Fitting a nanobody to a STAS domain

Let's begin with a lysine. It sits on a helix of our target, a STAS domain-containing protein from an unclassified Neptuniibacter, and it offers a binder both a hydrocarbon stem to lean on and a charged tip to pair with. Everything we discuss, structures and outcomes alike, is predicted, and none of it rests on a binding measurement.

Here is the target: MMDANSVLAMPEELSIANVTEWQQKLGNYLNSVDSVVLDGAQLSRVDTAALQLLTAFCLKAQNLQKSVEWKNPSDSLVKTACQLGLEKTLSLKND

And here is the starting nanobody: QVQLVESGGGLVQPGRSLRLSCAASGYTGSILKMAWYRQAPGKQRELVASILPLFPDDYADSVKGRFTISRDNGKNTVYLQMNSLKPEDTAVYYCNVNGPDYWGQGTQVTVSS

Here is the predicted structure of the unmutated complex.
């Protein structure tokens, strides 16, 4: 059982190949915590399906009034989010 | 430029139904979340219902079993079927898409005998 302060470690790759698995992991995690903390230290490869999942997840957390924070987001994830105008929605603005 | 047009509000008696609709246009990205919020006089705006891909629909506890959110396939139109309306459902209902910056002008729903 995860506690209310637990950090979810993201995988090295998030993509169409594992998005169904991670939809369930993210959903379960969201239900088990009071605030979301995602550790992006390993996360280096994302595709369009992954960004859609992460965006939908962050919007779901917003519906539940749960904050979202990243630890160690990769430069590539932040750059891609900014290029697509998703940085606020994904909570990837460092300020 | 994003435009959200709500319709379907009105004055109805308790126990009756209304169907709200909202058409979104001008959004250049994918619309993932479509949602209805409401704001009663003197109250904060609250989420009524939300439809998202990949996750179950959300409903406020006060409307579960009475309200149903749905989305039209191939269109960016969201509906709120409101059954068994109560005076406490009286509010301005706002359409919302994705993030907090895209809101409609609102449609008044008044439930009164």
């Amino acid at each position: 059982m995860m506690d209310a302060n637990s950090v979810l470690a993201m995988p090295e790759e998030l993509s169409i190949a594992n998005v169904t698995e991670w939809q369930q992991k993210l959903g379960n995690y969201l239900n088990s915590v009071d605030s979301v903390v995602l550790d992006g230290a390993q996360l280096s490869r994302v595709d369009t399906a992954a960004l859609q999942l992460l965006t939908a997840f962050c919007l779901k957390a917003q519906n539940l009034q749960k904050s979202v924070e990243w630890k160690n987001p990769s430069d590539s994830l932040v750059k891609t989010a900014c290029q697509l105008g998703l940085e606020k929605t994904l909570s990837l603005k460092n300020d | 430029q994003v435009q959200l047009v709500e319709s379907g509000g009105g004055l109805v008696q308790p126990g009756r139904s209304l169907r709200l609709s909202c058409a979104a246009s001008g959004y250049t990205g994918s619309i993932l979340k479509m949602a209805w919020y409401r704001q009663a006089p003197g109250k904060q705006r609250e989420l009524v219902a939300s439809i998202l891909p990949l996750f179950p629909d959300d409903y406020a506890d006060s409307v579960k079993g009475r309200f149903t959110i749905s989305r039209d396939n191939g269109k960016n139109t969201v509906y709120l079927q409101m059954n068994s309306l109560k005076p406490e459902d009286t509010a301005v209902y706002y359409c919302n898409v994705n993030g907090p910056d895209y809101w409609g002008q609102g449609t008044q729903v008044t439930v009164s005998s």

We number each chain sequentially, without an antibody scheme. That lysine is Lys60, and the binder's CDR2 loop gathers around it: Leu52 and Phe55 lie against it, the backbone of Pro56 hydrogen-bonds to it, and Asp58 forms a salt bridge. Nearby, target Asn63 makes hydrogen bonds with binder Lys33, Ser50 and Asp58. Each candidate is built from, and compared with, the best design so far, which we call the parent sequence.

Our first candidate, L32I/L52F, is less likely to bind, by the model. Binder residue 32 keeps target Thr55 and adds Ala56 and Leu59, while the new ring at 52 extends to target Asn63. But binder Asp58 loses its hydrogen bond to that asparagine, and the added packing may not repay the polar loss.

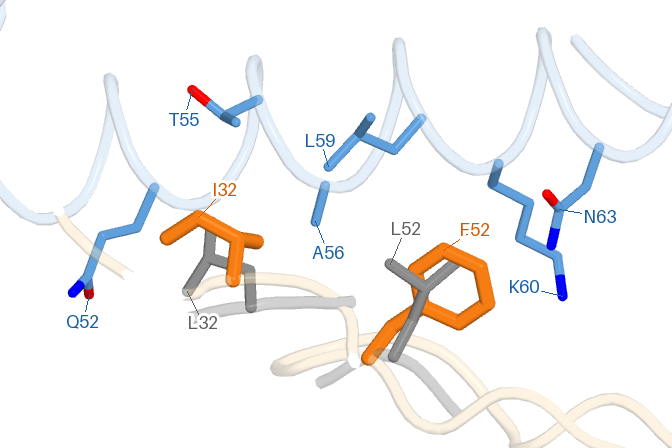
L52F and L32I are shown near target Thr55, Leu59 and Asn63, with old side chains gray, new ones orange and target residues blue. Here and below, any dashes link polar atoms that lie close in one sampled model; only those that persist from model to model count as bonds in the text.

Next comes S50L/L54Y/P56W/G99N, a large predicted loss. No reliable bound structure emerges, so we can reason only from the old contacts. Leucine cannot replace the bond from binder Ser50 to target Asn63, and removing the proline may loosen the backbone that meets target Lys60.

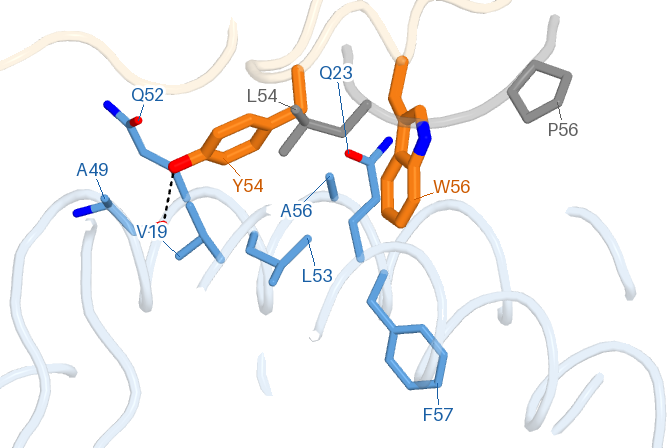
L54Y and P56W appear beside target Gln23, Leu53 and Phe57.

K33R/S50H/L54A/D58L is expected to hurt badly, and its position on the target is uncertain. Binder residue 58 gives up the charge that pairs with target Lys60, and every side chain that hydrogen-bonds to target Asn63 changes at once, which plausibly dismantles this polar patch.

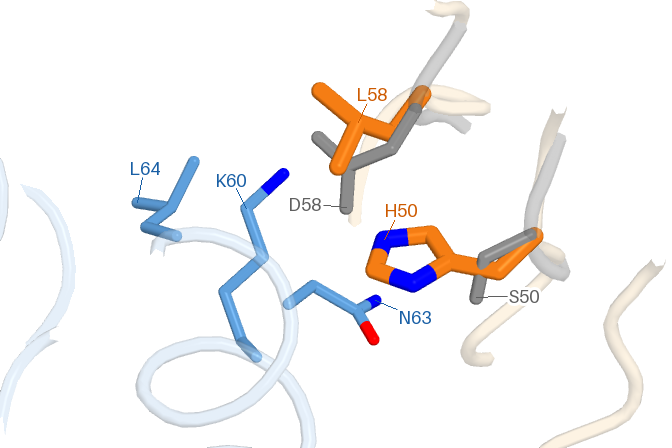
D58L and S50H are laid onto the earlier pose, by target Lys60, Asn63 and Leu64.

With K33Q/P53D/L54F/G99R we get a predicted gain. Binder Phe54 keeps the leucine's backbone bond to target Gln23 and its contact with Leu53, and spreads over Gln23, Gln52 and Ala56 too. Binder Gln33 takes over the lysine's contacts, Asp53 only grazes the target, and Arg99 finds no lasting partner. The broader ring is a tempting explanation, though these edits arrive together. All of them enter the parent sequence.

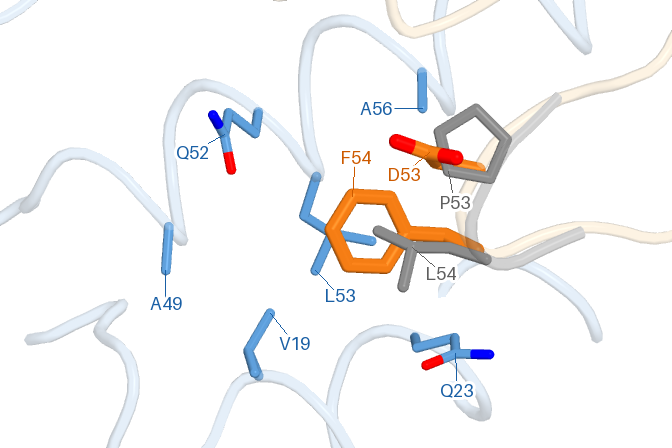
L54F and P53D are drawn with target Gln23, Gln52, Leu53 and Ala56.

Q33F, on its own, makes the nanobody much less likely to bind, by the model. The ring rests on target Leu59 and Asn63 but cannot supply glutamine's hydrogen bond to Asn63. Binder Asp58 also loses its bond to that residue and its packing against target Lys60. A bulky nonpolar group seems to disturb its polar neighbours here.

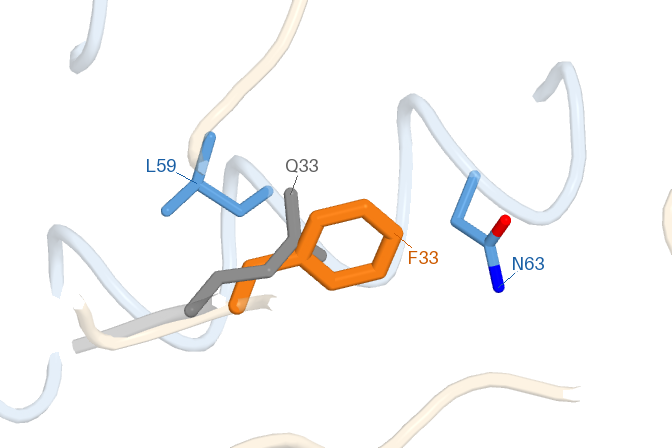
Q33F faces target Leu59 and Asn63.

Now take F55L, which brings a large predicted loss. In the parent sequence, binder Phe55 lies among target Gly27, Leu53, Ala56, Phe57 and Lys60. The leucine version cannot be placed with confidence. Since leucine is also hydrophobic, the size and flat shape of the ring probably matter.

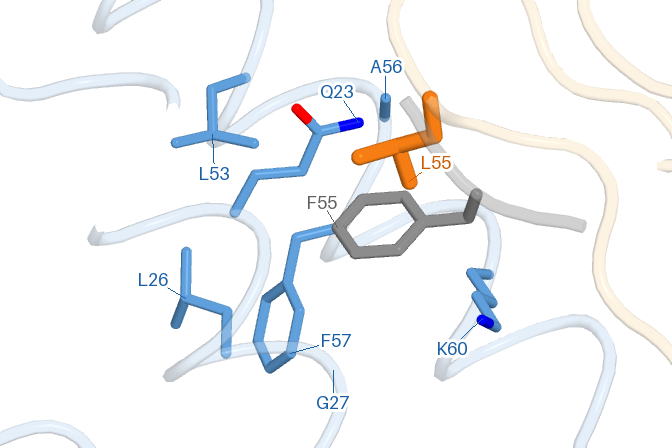
F55L is shown among target Gly27, Leu53, Phe57 and Lys60.

The candidate S30I/L52Y is expected to help greatly. Binder Tyr52 gives up the leucine's contacts with target Ala56 and Leu59, stays against Lys60 and hydrogen-bonds to Asn63. Binder Ser50 and Asp58 release that asparagine, and Asp58 shifts its packing from target Lys60 to Leu64 while keeping the salt bridge. Binder Ile30 loses the serine's bond to target Gln52 and hardly reaches it. Tyrosine may suit this spot by combining a ring with a hydroxyl, but we cannot separate the edits. Both join the parent sequence.

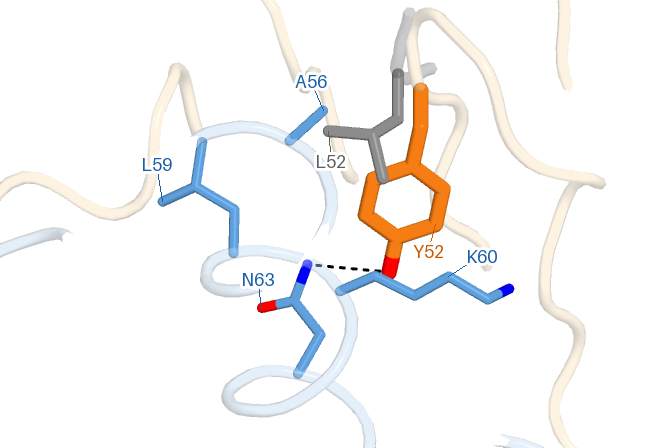
L52Y sits beside target Ala56, Leu59, Lys60 and Asn63.

L32H/S50Y/Y52T/F55I is far less likely to bind, by the model, and yields no dependable complex. It strips the rings from binder positions 52 and 55, both of which lie against target Lys60. The shorter, branched replacements presumably cannot fill the same space.

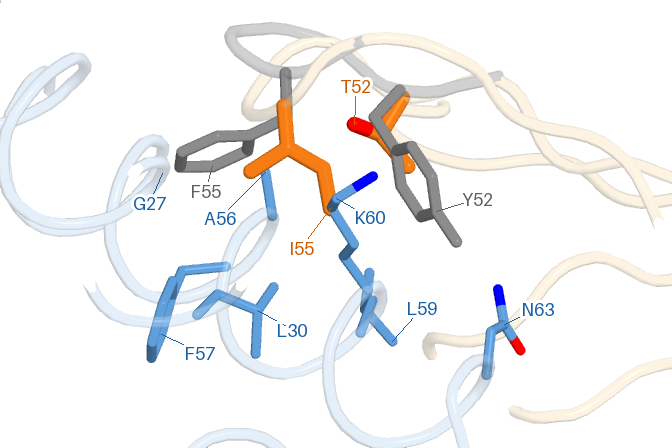
F55I and Y52T are overlaid on the earlier pose, near target Phe57, Lys60 and Asn63.

For F54L/R99G, the predicted loss is large. Binder Leu54 keeps its backbone bond but no longer covers target Gln52 or Ala56. And notice that binder Arg99, idle when it first appears, lies along target Leu59, Gln62 and Asn63 in the present parent sequence, with a hydrogen bond to Asn63. Glycine gives up nearly all of that, so either reversion could be responsible.

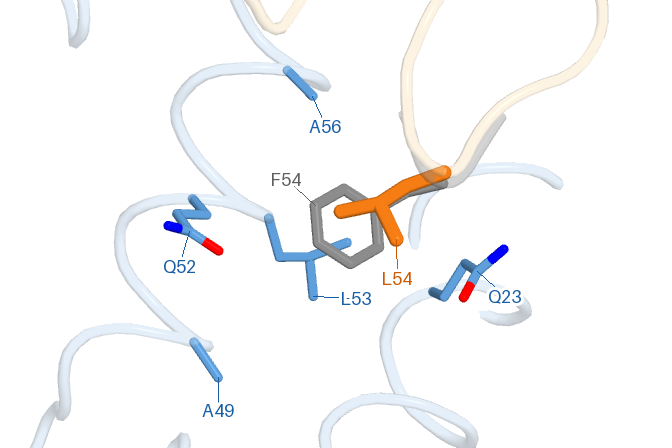
F54L is pictured with target Gln23, Gln52, Leu53 and Ala56.

We move to Y52K/D58T, which is expected to hurt severely. Its bound arrangement is unresolved, but consider the charges. The binder loses the acid that pairs with target Lys60 and swaps the neighbouring tyrosine for a positive side chain, so attraction may turn into repulsion.

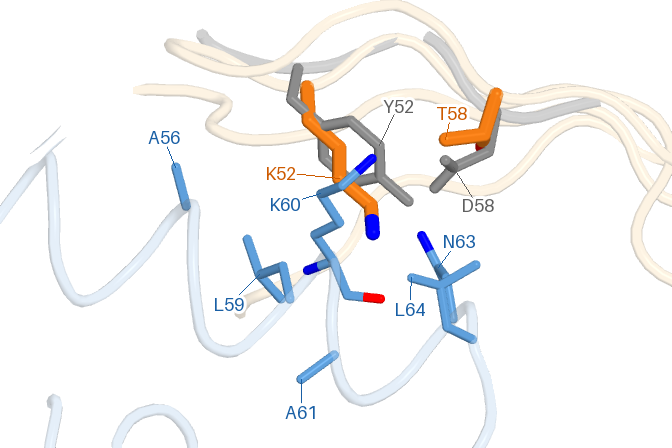
Y52K and D58T are set onto the earlier pose, around target Lys60, Asn63 and Leu64.

I30N/F54L comes out much less likely to bind, by the model. Binder residue 30 only brushes target Gln52 either way. Leucine at 54 again loses target Gln52 and Ala56, and binder Arg99 drops its bond to target Asn63. Seeing F54L in another losing combination strengthens the case for the ring, without isolating it.

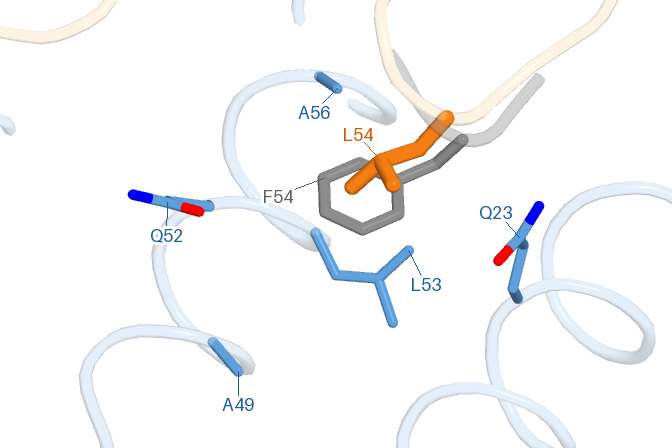
F54L lies next to target Gln23, Ala49, Gln52 and Ala56.

Then we have S50G/Y52R/D57Y/D58N, a heavy predicted loss with no trustworthy structure to inspect. As with Y52K/D58T, binder position 52 turns positive and position 58 turns neutral, which probably makes a poor setting for target Lys60.

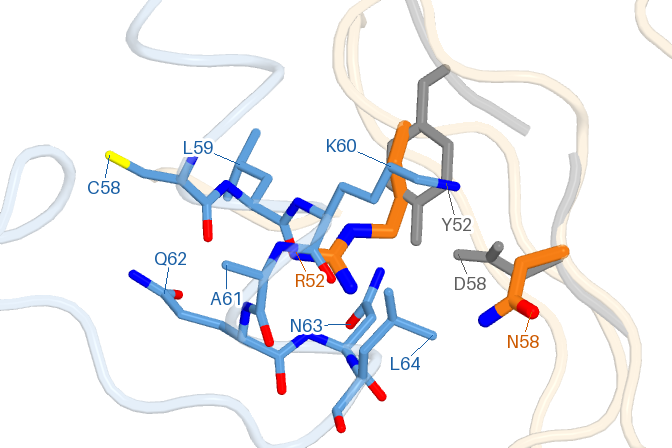
Y52R and D58N are superimposed on the earlier pose, by target Lys60, Asn63 and Leu64.

Q33A/Y52L/D53S/R99G is expected to hurt a great deal. Binder Ala33 and Gly99 scarcely reach target Leu59, and the bonds from positions 52 and 99 to target Asn63 vanish. Binder Phe55 also slips off target Leu26 and Gly27, and binder Pro56 loses its backbone bond. Binder Ser50 and Asp58 regain their bonds to the asparagine, and binder Asp101 forms a salt bridge with target Lys88, but apparently these do not compensate.

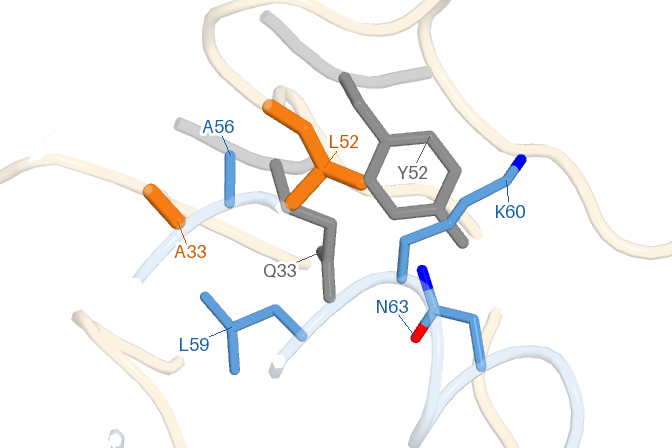
Y52L and Q33A appear with target Leu59, Lys60 and Asn63.

With L32Q/S50Q/F55I/R99L, the nanobody is far less likely to bind, by the model. We have no firm view of the new contacts. Removing the binder's Phe55 ring is a natural suspect, and leucine at 99 cannot reproduce arginine's hydrogen bond to target Asn63.

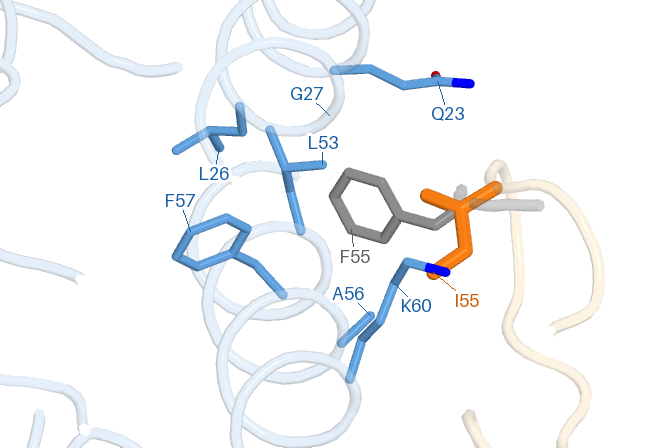
F55I is placed on the earlier pose, among target Leu26, Gly27 and Phe57.

L32P/F55L gives a large predicted loss. This time we can see leucine at binder position 55: it still meets target Leu53, Ala56, Phe57 and Lys60, but falls short of Leu26 and Gly27. Binder Pro32 trades target Gln52 for Ala56 and Leu59, and contacts shift elsewhere too. The shortened reach at 55 offers a possible reason why F55L also fares poorly alone.

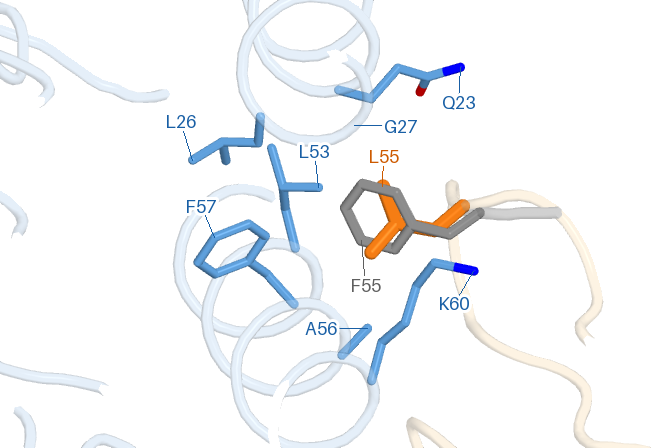
F55L is drawn against target Leu26, Gly27, Leu53 and Phe57.

The single edit F55N is expected to hurt sharply, and the binder finds no convincing placement. A small polar amide replaces the ring in a largely nonpolar hollow, where it would probably fill less space and find few hydrogen-bond partners.

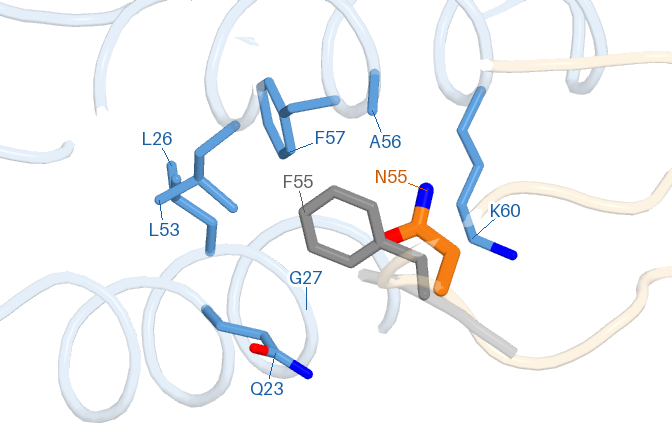
F55N is laid over the earlier pose, near target Leu26, Leu53 and Phe57.

Consider I30F/L32Y/F54A/F55L, a steep predicted loss. The new CDR1 rings do add packing, binder Phe30 on target Gln52 and binder Tyr32 on target Ala56 and Leu59. In CDR2, however, Ala54 retains only a contact with target Gln23, without the backbone bond, and binder Leu55 again misses target Leu26 and Gly27. Binder Arg99 loses its hydrogen bond as well. Rings in CDR1 do not appear to substitute for those in CDR2.

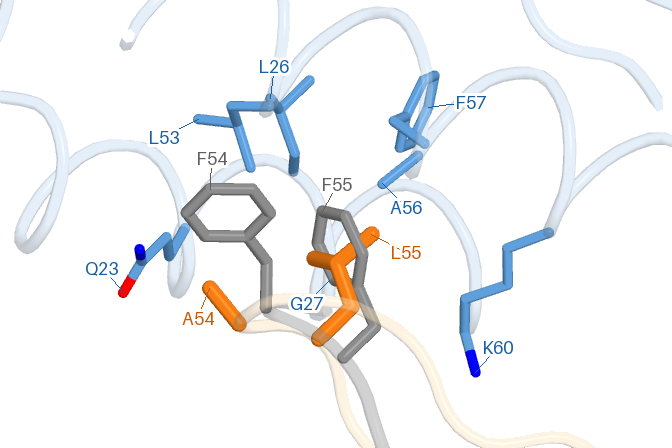
F55L and F54A are shown with target Gln23, Leu26, Gly27 and Leu53.

P100E makes the nanobody more likely to bind, by the model. Neither proline nor glutamate at this CDR3 position holds a steady contact with the target, so direct contacts do not explain the result. Elsewhere, binder Ile30 settles against target Gln52, binder Ser50 bonds to target Asn63 again, and target Ala56 exchanges binder Phe54 for Leu32. The effect may be indirect, through the loop's shape. This edit is kept.

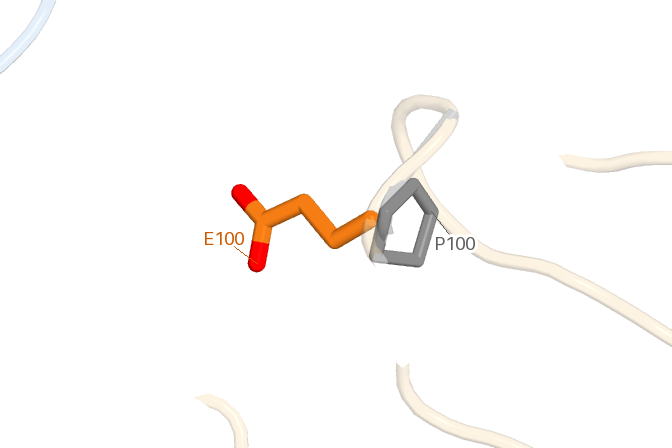
P100E is shown with no target residue close enough to draw.

That candidate is our best overall. It carries S30I/K33Q/L52Y/P53D/L54F/G99R/P100E and is far more likely to bind than the starting nanobody, by the model, with a confidently predicted interface.

Here is its sequence: QVQLVESGGGLVQPGRSLRLSCAASGYTGIILQMAWYRQAPGKQRELVASIYDFFPDDYADSVKGRFTISRDNGKNTVYLQMNSLKPEDTAVYYCNVNREDYWGQGTQVTVSS

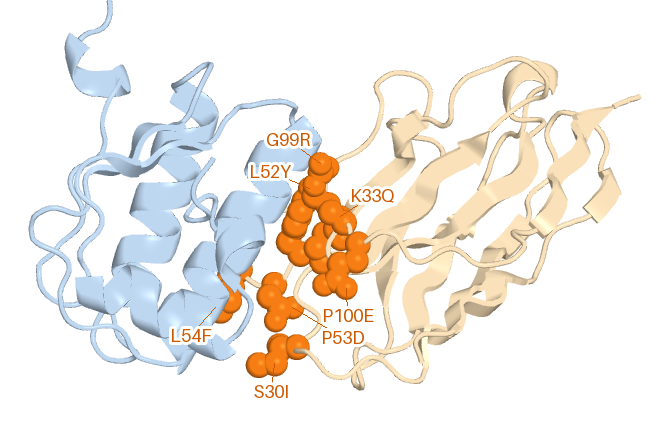
The whole final complex has the target in pale blue and the binder in pale orange, with side chains that differ from the start as orange spheres.

So what does this target want? Most clearly, the predictions favor phenylalanine at binder position 55, spanning from target Leu26 and Gly27 to Phe57 and Lys60. Leucine or asparagine there is enough for a large predicted loss. They also favor phenylalanine at binder position 54, over target Gln23, Gln52 and Leu53, and tyrosine at 52 with aspartate at 58 to meet the stem and charge of target Lys60, although that evidence comes from combined edits.

Around target Asn63, the predictions favor hydrogen-bonding side chains: binder Gln33, Ser50, Tyr52 and Arg99, the last of which also bonds to target Gln62 in the final design. Glutamate at binder position 100 is expected to help without a direct contact, while the separate worth of Ile30 and Asp53 remains unknown. The things to avoid, by the model, are phenylalanine at binder position 33, smaller side chains at 54 and 55, and a positive charge at 52 combined with loss of the acid at 58, right beside the lysine where we began.